Shaping a minibinder for a bacterial pyrophosphokinase

A protein surface that mixes leucines and aromatic rings with amides and charged groups poses an awkward chemical problem. A binder has to cover the greasy parts while compensating any polar group it takes away from water. The largely helical site considered here, on the bacterial enzyme 2-amino-4-hydroxy-6-hydroxymethyldihydropteridine pyrophosphokinase, is such a surface.

The target sequence is: MKHEKVIAAVAIGSNLSQPYYNLLTAENHLLALRESTNFRFSPIYKTAPIDSTGAPDYLNAVVVFETSLTPVVLLTELLSIETLNGRKRSFVNAPRTLDLDLLLYGDKIISTENLIVPHPRFHKRFFVLTPLNDLLPETQHPLLKASINELEQRLQTLYEKEKYISHFDQTFRSVSTNIH

The starting minibinder, 76 residues long, is: MKVEIDEIEKENFLILQARATKGDDELWLDAAYNPRLGARLLVFDGDGRLIEEIRAKDKETARKLLKEVIEEFARR

Folding the sequences together gives this model.
């Protein structure tokens, strides 16, 4: 029996030579998730680990949506999408895989061998916090008791954000840019 | 010219992807359909940039457009 919908947040990342292609493939798969609605995709960001602004090694974004899939079923669906992307890499000189990470599942705290939600490190990472803040700035982290906006502000007191993350100049094609 | 194709298809879902390589030139192609996206073809260059987006009226048109782009690329 499926119950009430919750808001789930998923981080999307790719660091292969064709990362934008991988993100748009993920967009297609994610929009086909069953029992899920009201998808919103963040801007896409270029991210770098050190003093390099705009380096193209990684592209990162977040999607949020409402779902009545259970956490385990949602995780299984996300792993299936990653596997399908990895399966296709055999015709392209072994590109790196697509990464889909479950960040939040409503206000639940889940800690099992196979699933930890909230993701244990996202509050330390601009490449997650910035796109998540674009979509859910007021959402409270269920363990840290701070909003996503507050968490990003805290991280900015420690690091110059612009050295780690900048906007990518292309967007998701299905739901991006309906700002107003 | 070398062409690699991969496909997942169901009644209400299509991912049809291809990579076409000719000398130093390459295209990456994604014909897609689901009820939320509609049907479309995306064309990427070898640097990973989206250079063309073509909306299609249905899944079979998106598939046909992918094949036409590959054939056109073969002729250059």
């Amino acid at each position: 029996m499926k119950h009430e919908k919750v808001i789930a947040a998923v981080a999307i990342g790719s660091n292969l030579s064709q990362p934008y292609y991988n993100l748009l493939t993920a967009e297609n798969h994610l929009l086909a998730l069953r029992e899920s609605t009201n998808f919103r995709f963040s801007p896409i960001y270029k991210t770098a680990p050190i003093d390099s602004t705009g380096a193209p090694d990684y592209l990162n974004a977040v999607v949020v949506f409402e779902t009545s899939l259970t956490p385990v079923v949602l995780l299984t669906e996300l792993l299936s999408i990653e596997t399908l992307n990895g399966r296709k890499r055999s015709f392209v000189n072994a590109p790196r895989t697509l990464d889909l990470d479950l960040l939040l599942y409503g206000d639940k705290i889940i800690s099992t061998e196979n699933l930890i939600v909230p993701h244990p490190r996202f509050h330390k990472r601009f490449f997650v916090l910035t796109p998540l803040n674009d979509l859910l700035p007021e959402t409270q982290h269920p363990l840290l008791k701070a909003s996503i906006n507050e968490l990003e502000q805290r991280l900015q007191t420690l690091y110059e954000k612009e050295k780690y993350i900048s906007h990518f100049d292309q967007t998701f094609r299905s739901v991006s840019t309906n700002i107003h | 010219m070398k062409v690699e194709i991969d496909e997942i298809e169901k009644e209400n879902f299509l991912i049809l992807q291809a990579r076409a390589t000719k000398g130093d030139d390459e295209l990456w192609l994604d014909a897609a359909y689901n009820p939320r996206l509609g049907a479309r073809l995306l064309v990427f260059d070898g640097d990973g940039r989206l250079i063309e987006e073509i909306r299609a009226k249905d899944k079979e048109t998106a598939r046909k457009l992918l094949k036409e782009v590959i054939e056109e690329f073969a002729r250059r």

The binder lays its strands and loops across the target helix that carries Y21, L24, N28 and L31, and also reaches target F91 and R173. Each variant below makes one mutation in the template, meaning the best design so far. All structures are modeled, and the effects on binding are computed estimates that no experiment has tested.

What happens with F to G at position 13? Predicted affinity is much lower. In the template, this phenylalanine on the second strand rests against target N28, H29 and A32, whereas glycine keeps no steady contact. Binder Q17 also loses its hydrogen bond to target T25. Removing the side chain probably leaves the patch uncovered, and may loosen the strand too.

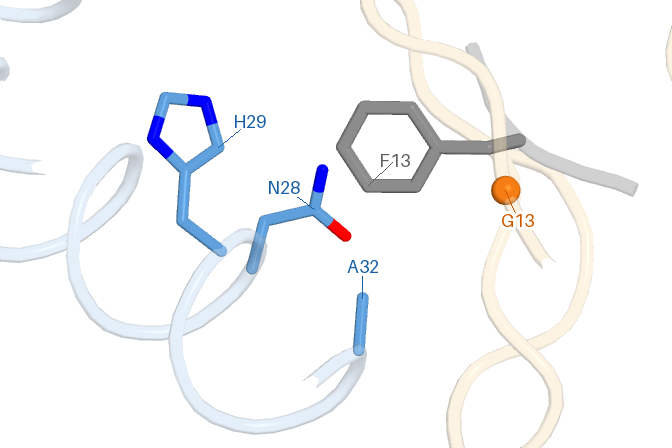
F to G at position 13 beside target N28, H29 and A32, with the old side chain in gray, the new residue in orange and target residues in blue. Here and below, any dashes link polar atoms that lie close in one sampled model; the text goes by what most predictions agree on, which may be fewer bonds.

How does E to D at position 53 fare? It is predicted to be strongly deleterious. On the fifth strand, either acid forms a salt bridge with target R173. With aspartate, however, binder R49 loses its salt bridge to target D169, and binder L50 its backbone hydrogen bond to target Q170. Reaching the arginine with a shorter side chain may pull the neighboring loop out of place.

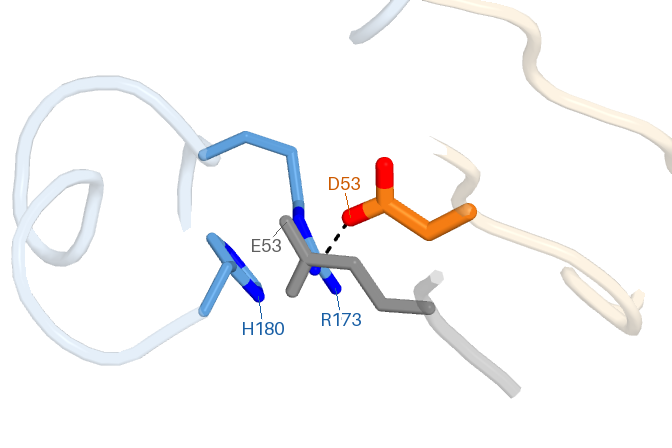
E to D at position 53, with target R173 and H180.

What about R to L at position 36? This variant is a poorer predicted binder. The loop arginine lies against target L31 and F39 and donates hydrogen bonds to the target backbone at L31 and S36. Leucine preserves the packing, but its side chain has no donor, which likely accounts for the decline.

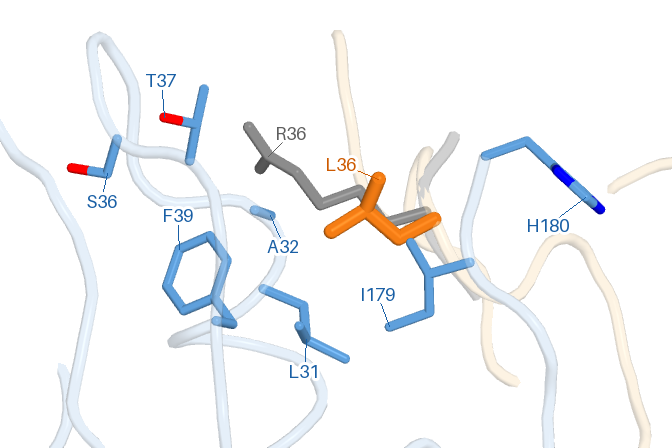
R to L at position 36, with target residues including L31, S36 and F39.

Does R to Q at position 40 make a difference? It is predicted to impair binding severely. This fourth-strand arginine only grazes target E27 and R173, and glutamine has no lasting contact. Nearby, binder N34 and L37 each lose a contact with target N28, and binder L42 leaves target L24. The arginine may support its neighbors or complement the charge of target E27, since its direct contacts explain little.

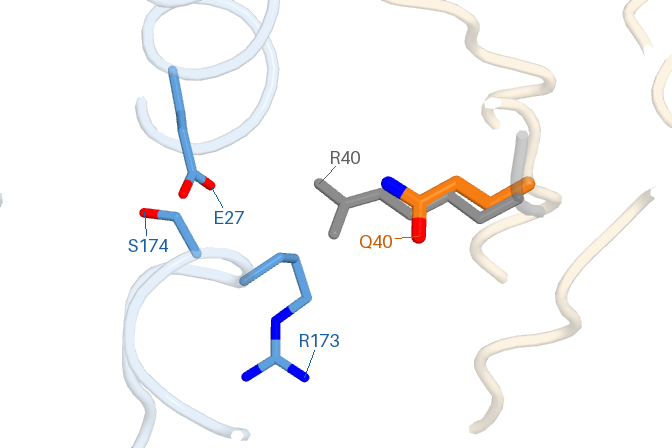
R to Q at position 40, near target E27, R173 and S174.

And L to R at position 37? The variant underperforms badly in silico. Leucine, also on the fourth strand, touches target N28, L31 and S174. Arginine keeps the last two and adds a hydrogen bond to the backbone of target R173. That bond may not repay the cost of confining a charge beside a hydrophobic residue.

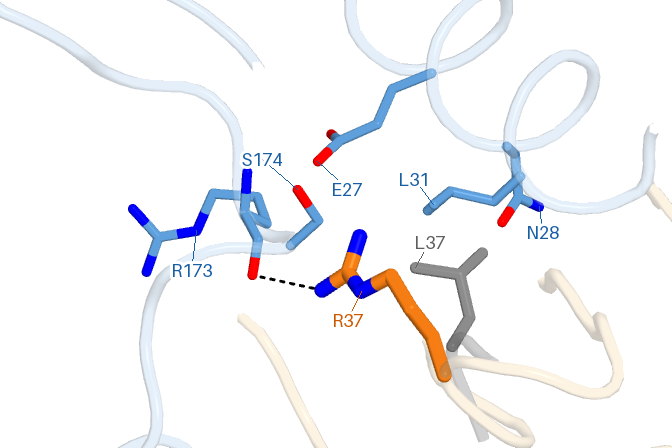
L to R at position 37, with target N28, L31, R173 and S174.

How does the binder respond to R to W at position 36? Predicted affinity is far lower. Tryptophan still meets target L31 and F39 and hydrogen bonds to the L31 backbone, but the bond to target S36 disappears. Binder F13, N34 and L37 each give up a contact with target N28. Since leucine makes neither bond and costs less, the bulk of the rigid ring is a plausible culprit.

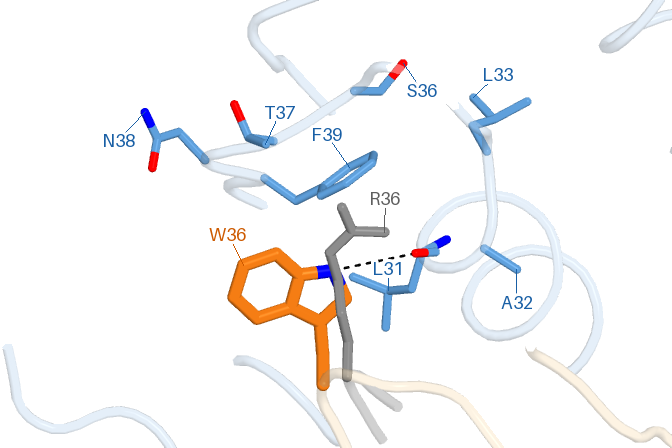
R to W at position 36, with target residues including L31, S36 and F39.

What does T to E at position 61 do? It is predicted to be beneficial, and this variant becomes the template. The position lies on the binder's first helix, where neither residue steadily touches the target. Elsewhere, binder G48 gains a backbone hydrogen bond to target Q18, while binder L37 and L42 part from target N28 and L24, respectively. These contacts offer no clear explanation, though glutamate generally suits a helix better than threonine does.

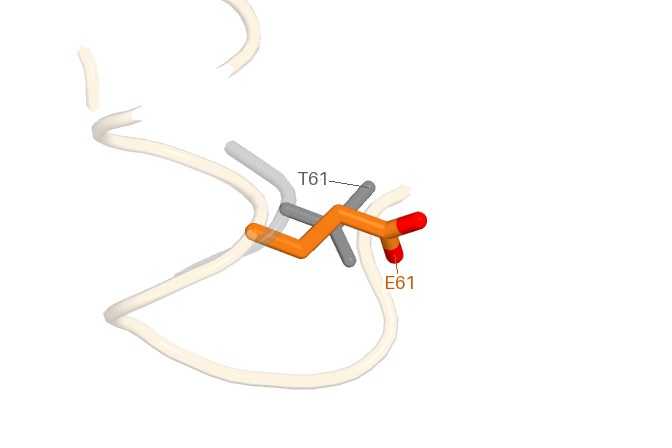
T to E at position 61, with no target residue close enough to draw.

With E61 in place, what follows from R to E at position 36? The result is a much poorer predicted binder. Glutamate retains none of the arginine's contacts, and the binder shifts on the target, breaking the backbone hydrogen bonds from binder L14 to target N28 and from binder L29 to target Y21. A carboxylate cannot donate to backbone carbonyls, and it is probably a poor neighbor for target L31 and F39.

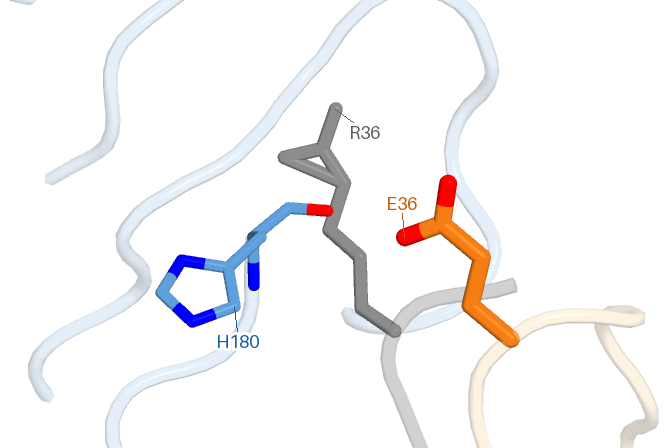
R to E at position 36 near target H180, with the old binder laid onto the new pose.

Where does G to F at position 48 lead? Predicted affinity falls sharply. The loop glycine's backbone hydrogen bond to target Q18 gives way to ring contacts with target Q18 and Y21. Binder G46 and L29 lose their backbone bonds to those residues as well. The added packing seems a poor trade, and the loop may need the conformational freedom of glycine.

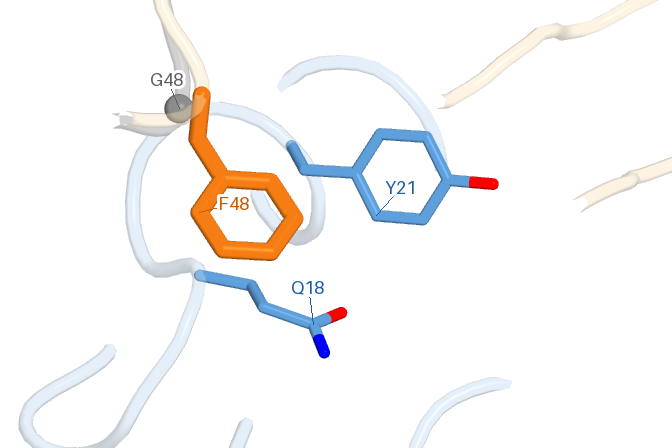
G to F at position 48, beside target Q18 and Y21.

What is the effect of F to N at position 44? It is predicted to improve binding, so N44 joins E61 in the template. The fourth-strand phenylalanine spans target Y20, Y21 and L24, while asparagine touches only Y21. In exchange, binder L42 returns to target L24, binder N34 meets target L31, and binder P35 meets target A32. A smaller residue may let the rest of the sheet settle against the helix.

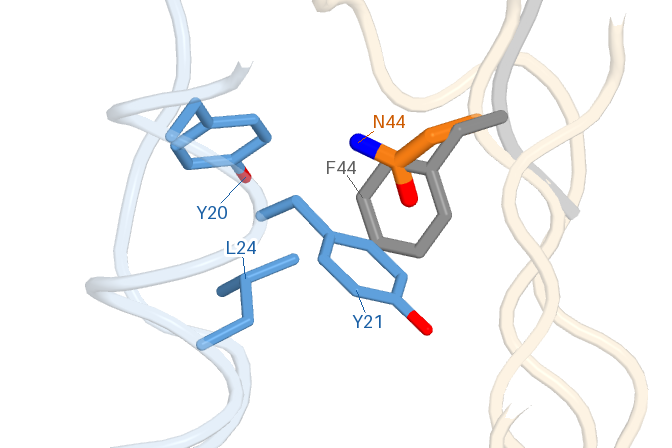
F to N at position 44, with target Y20, Y21 and L24.

How does E to I at position 53 compare with this template? It underperforms by a wide margin in silico. Glutamate lies along target R173 and pairs with its charge, which isoleucine cannot do. The variant has no reliably modeled binding position, so blaming the missing salt bridge remains an inference.

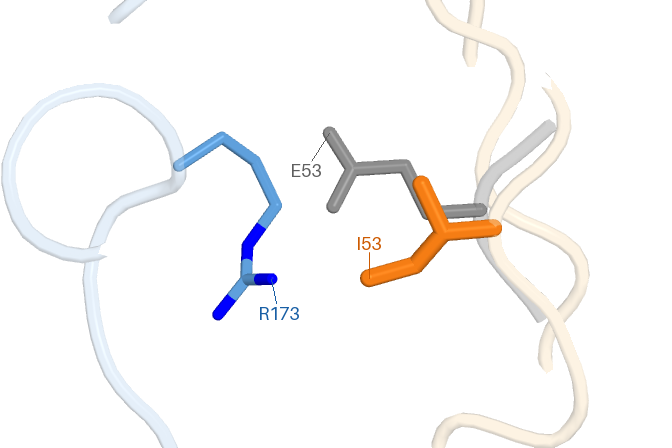
E to I at position 53 near target R173, with the variant laid onto the earlier design's pose.

What comes of D to V at position 47? The mutation is predicted to be highly deleterious. The aspartate only brushes target Q18, and the valine variant cannot be placed with confidence, so contacts leave the result unexplained. Perhaps branched valine distorts the loop between binder G46 and G48, whose backbones both bond to that glutamine.

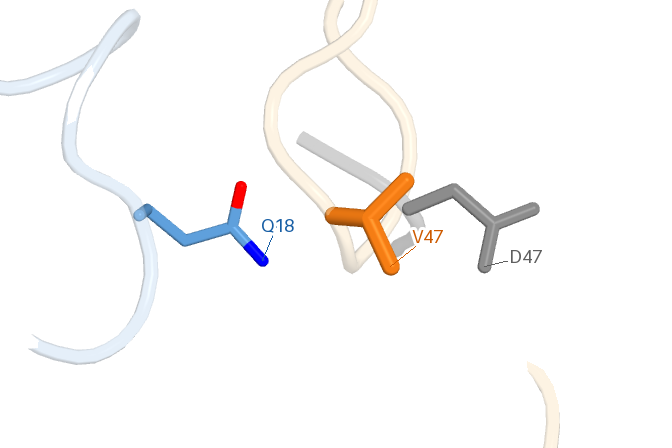
D to V at position 47 near target Q18, with the variant overlaid on the earlier design's pose.

What if the mutation is N to S at position 34? Predicted affinity is much lower. This third-strand asparagine hydrogen bonds to target N28 and sits against both it and target L31. Serine may be too short to do the same, although the variant's modeled complex is too uncertain to show this.

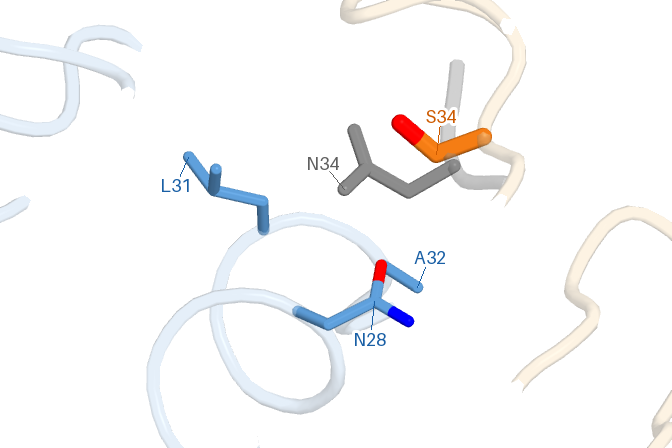
N to S at position 34 with target N28, L31 and A32, the variant laid onto the earlier design's pose.

How does W to Y at position 28 turn out? It makes a far poorer predicted binder. Tryptophan on the third strand covers target Q18 and Y21, and no dependable arrangement emerges with tyrosine. An aromatic ring alone is apparently insufficient, perhaps because the patch needs the broader indole.

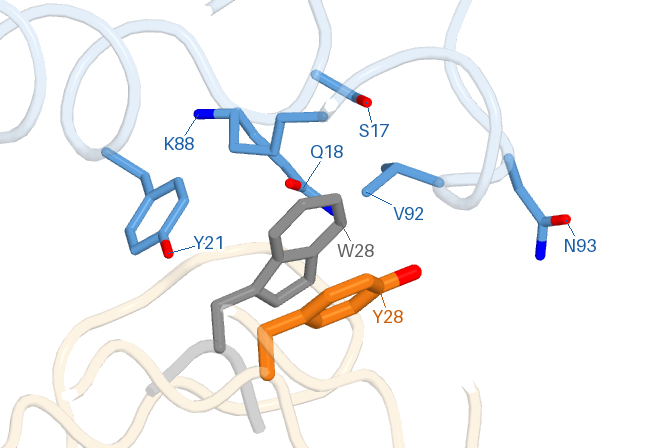
W to Y at position 28, with target residues including Q18, Y21 and V92.

And W to K at position 28? This too is predicted to impair binding greatly, and the binder's placement is again uncertain. A flexible, charged lysine presumably cannot replace the flat face that tryptophan offers target Q18 and Y21.

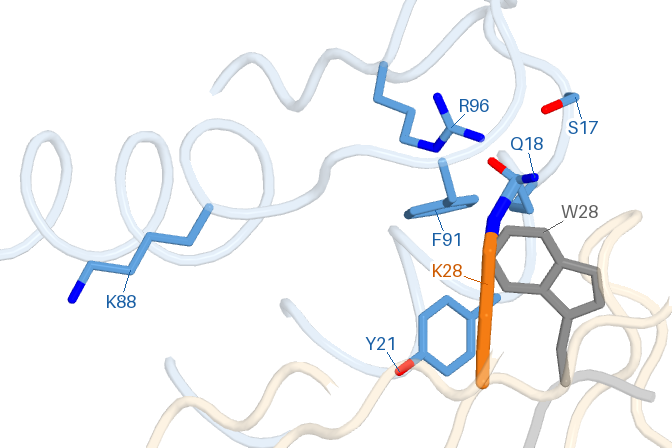
W to K at position 28, with target residues including Q18, Y21 and K88.

What does F to L at position 13 bring? Predicted affinity is higher, and the mutation is kept. Leucine touches target N28, H29 and A32 just as phenylalanine does, while binder I15 trades target N28 for T25. Taken with the glycine variant, this suggests that the patch needs hydrophobic cover and that leucine fits it more comfortably than a ring.

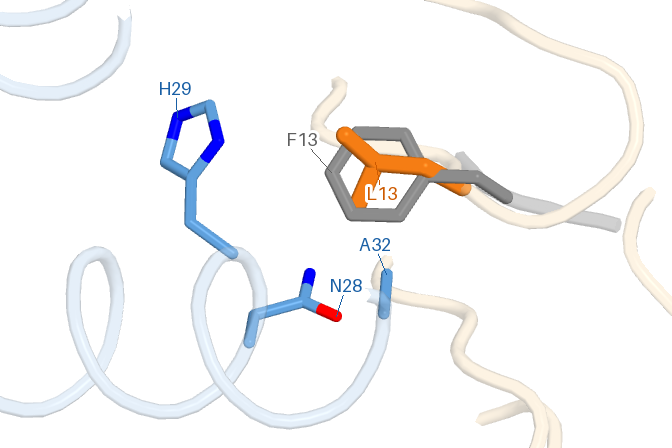
F to L at position 13, beside target N28, H29 and A32.

The best design overall combines T to E at position 61, F to N at position 44 and F to L at position 13. It far outperforms the start in silico, and its interface is modeled with confidence.

Its sequence is: MKVEIDEIEKENLLILQARATKGDDELWLDAAYNPRLGARLLVNDGDGRLIEEIRAKDKEEARKLLKEVIEEFARR

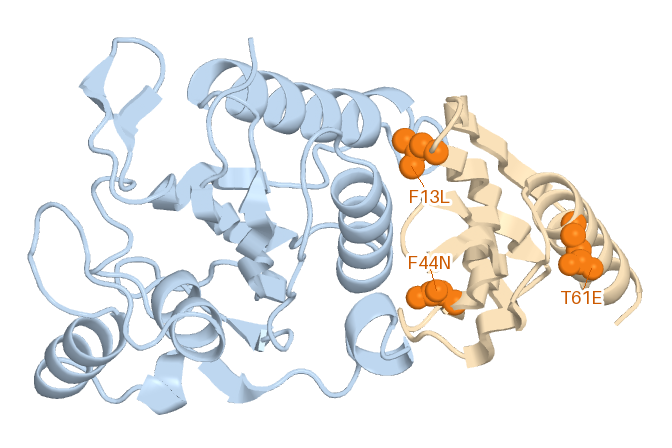
The whole final complex, with the target in pale blue, the binder in pale orange and the side chains that differ from the start as orange spheres.

For this target, the predictions favor nonpolar side chains of particular sizes along the central helix: binder W28 over target Q18 and Y21, binder L13 over target N28, H29 and A32, and binder L37 beside target L31. They also favor polar groups with enough reach, namely binder N34 for target N28, binder R36 for the target backbone at S36, and binder E53 for target R173. Around these, the preferred binder keeps R40, D47 and G48, with asparagine rather than phenylalanine at 44 and glutamate at 61.

The predictions argue against stripping the side chain from binder position 13, shrinking 28, shortening 34 or 53, removing the charge at 53, or putting arginine at 37. They also disfavor hydrophobic or acidic replacements at 36, and hydrophobic ones in the loop at 47 and 48.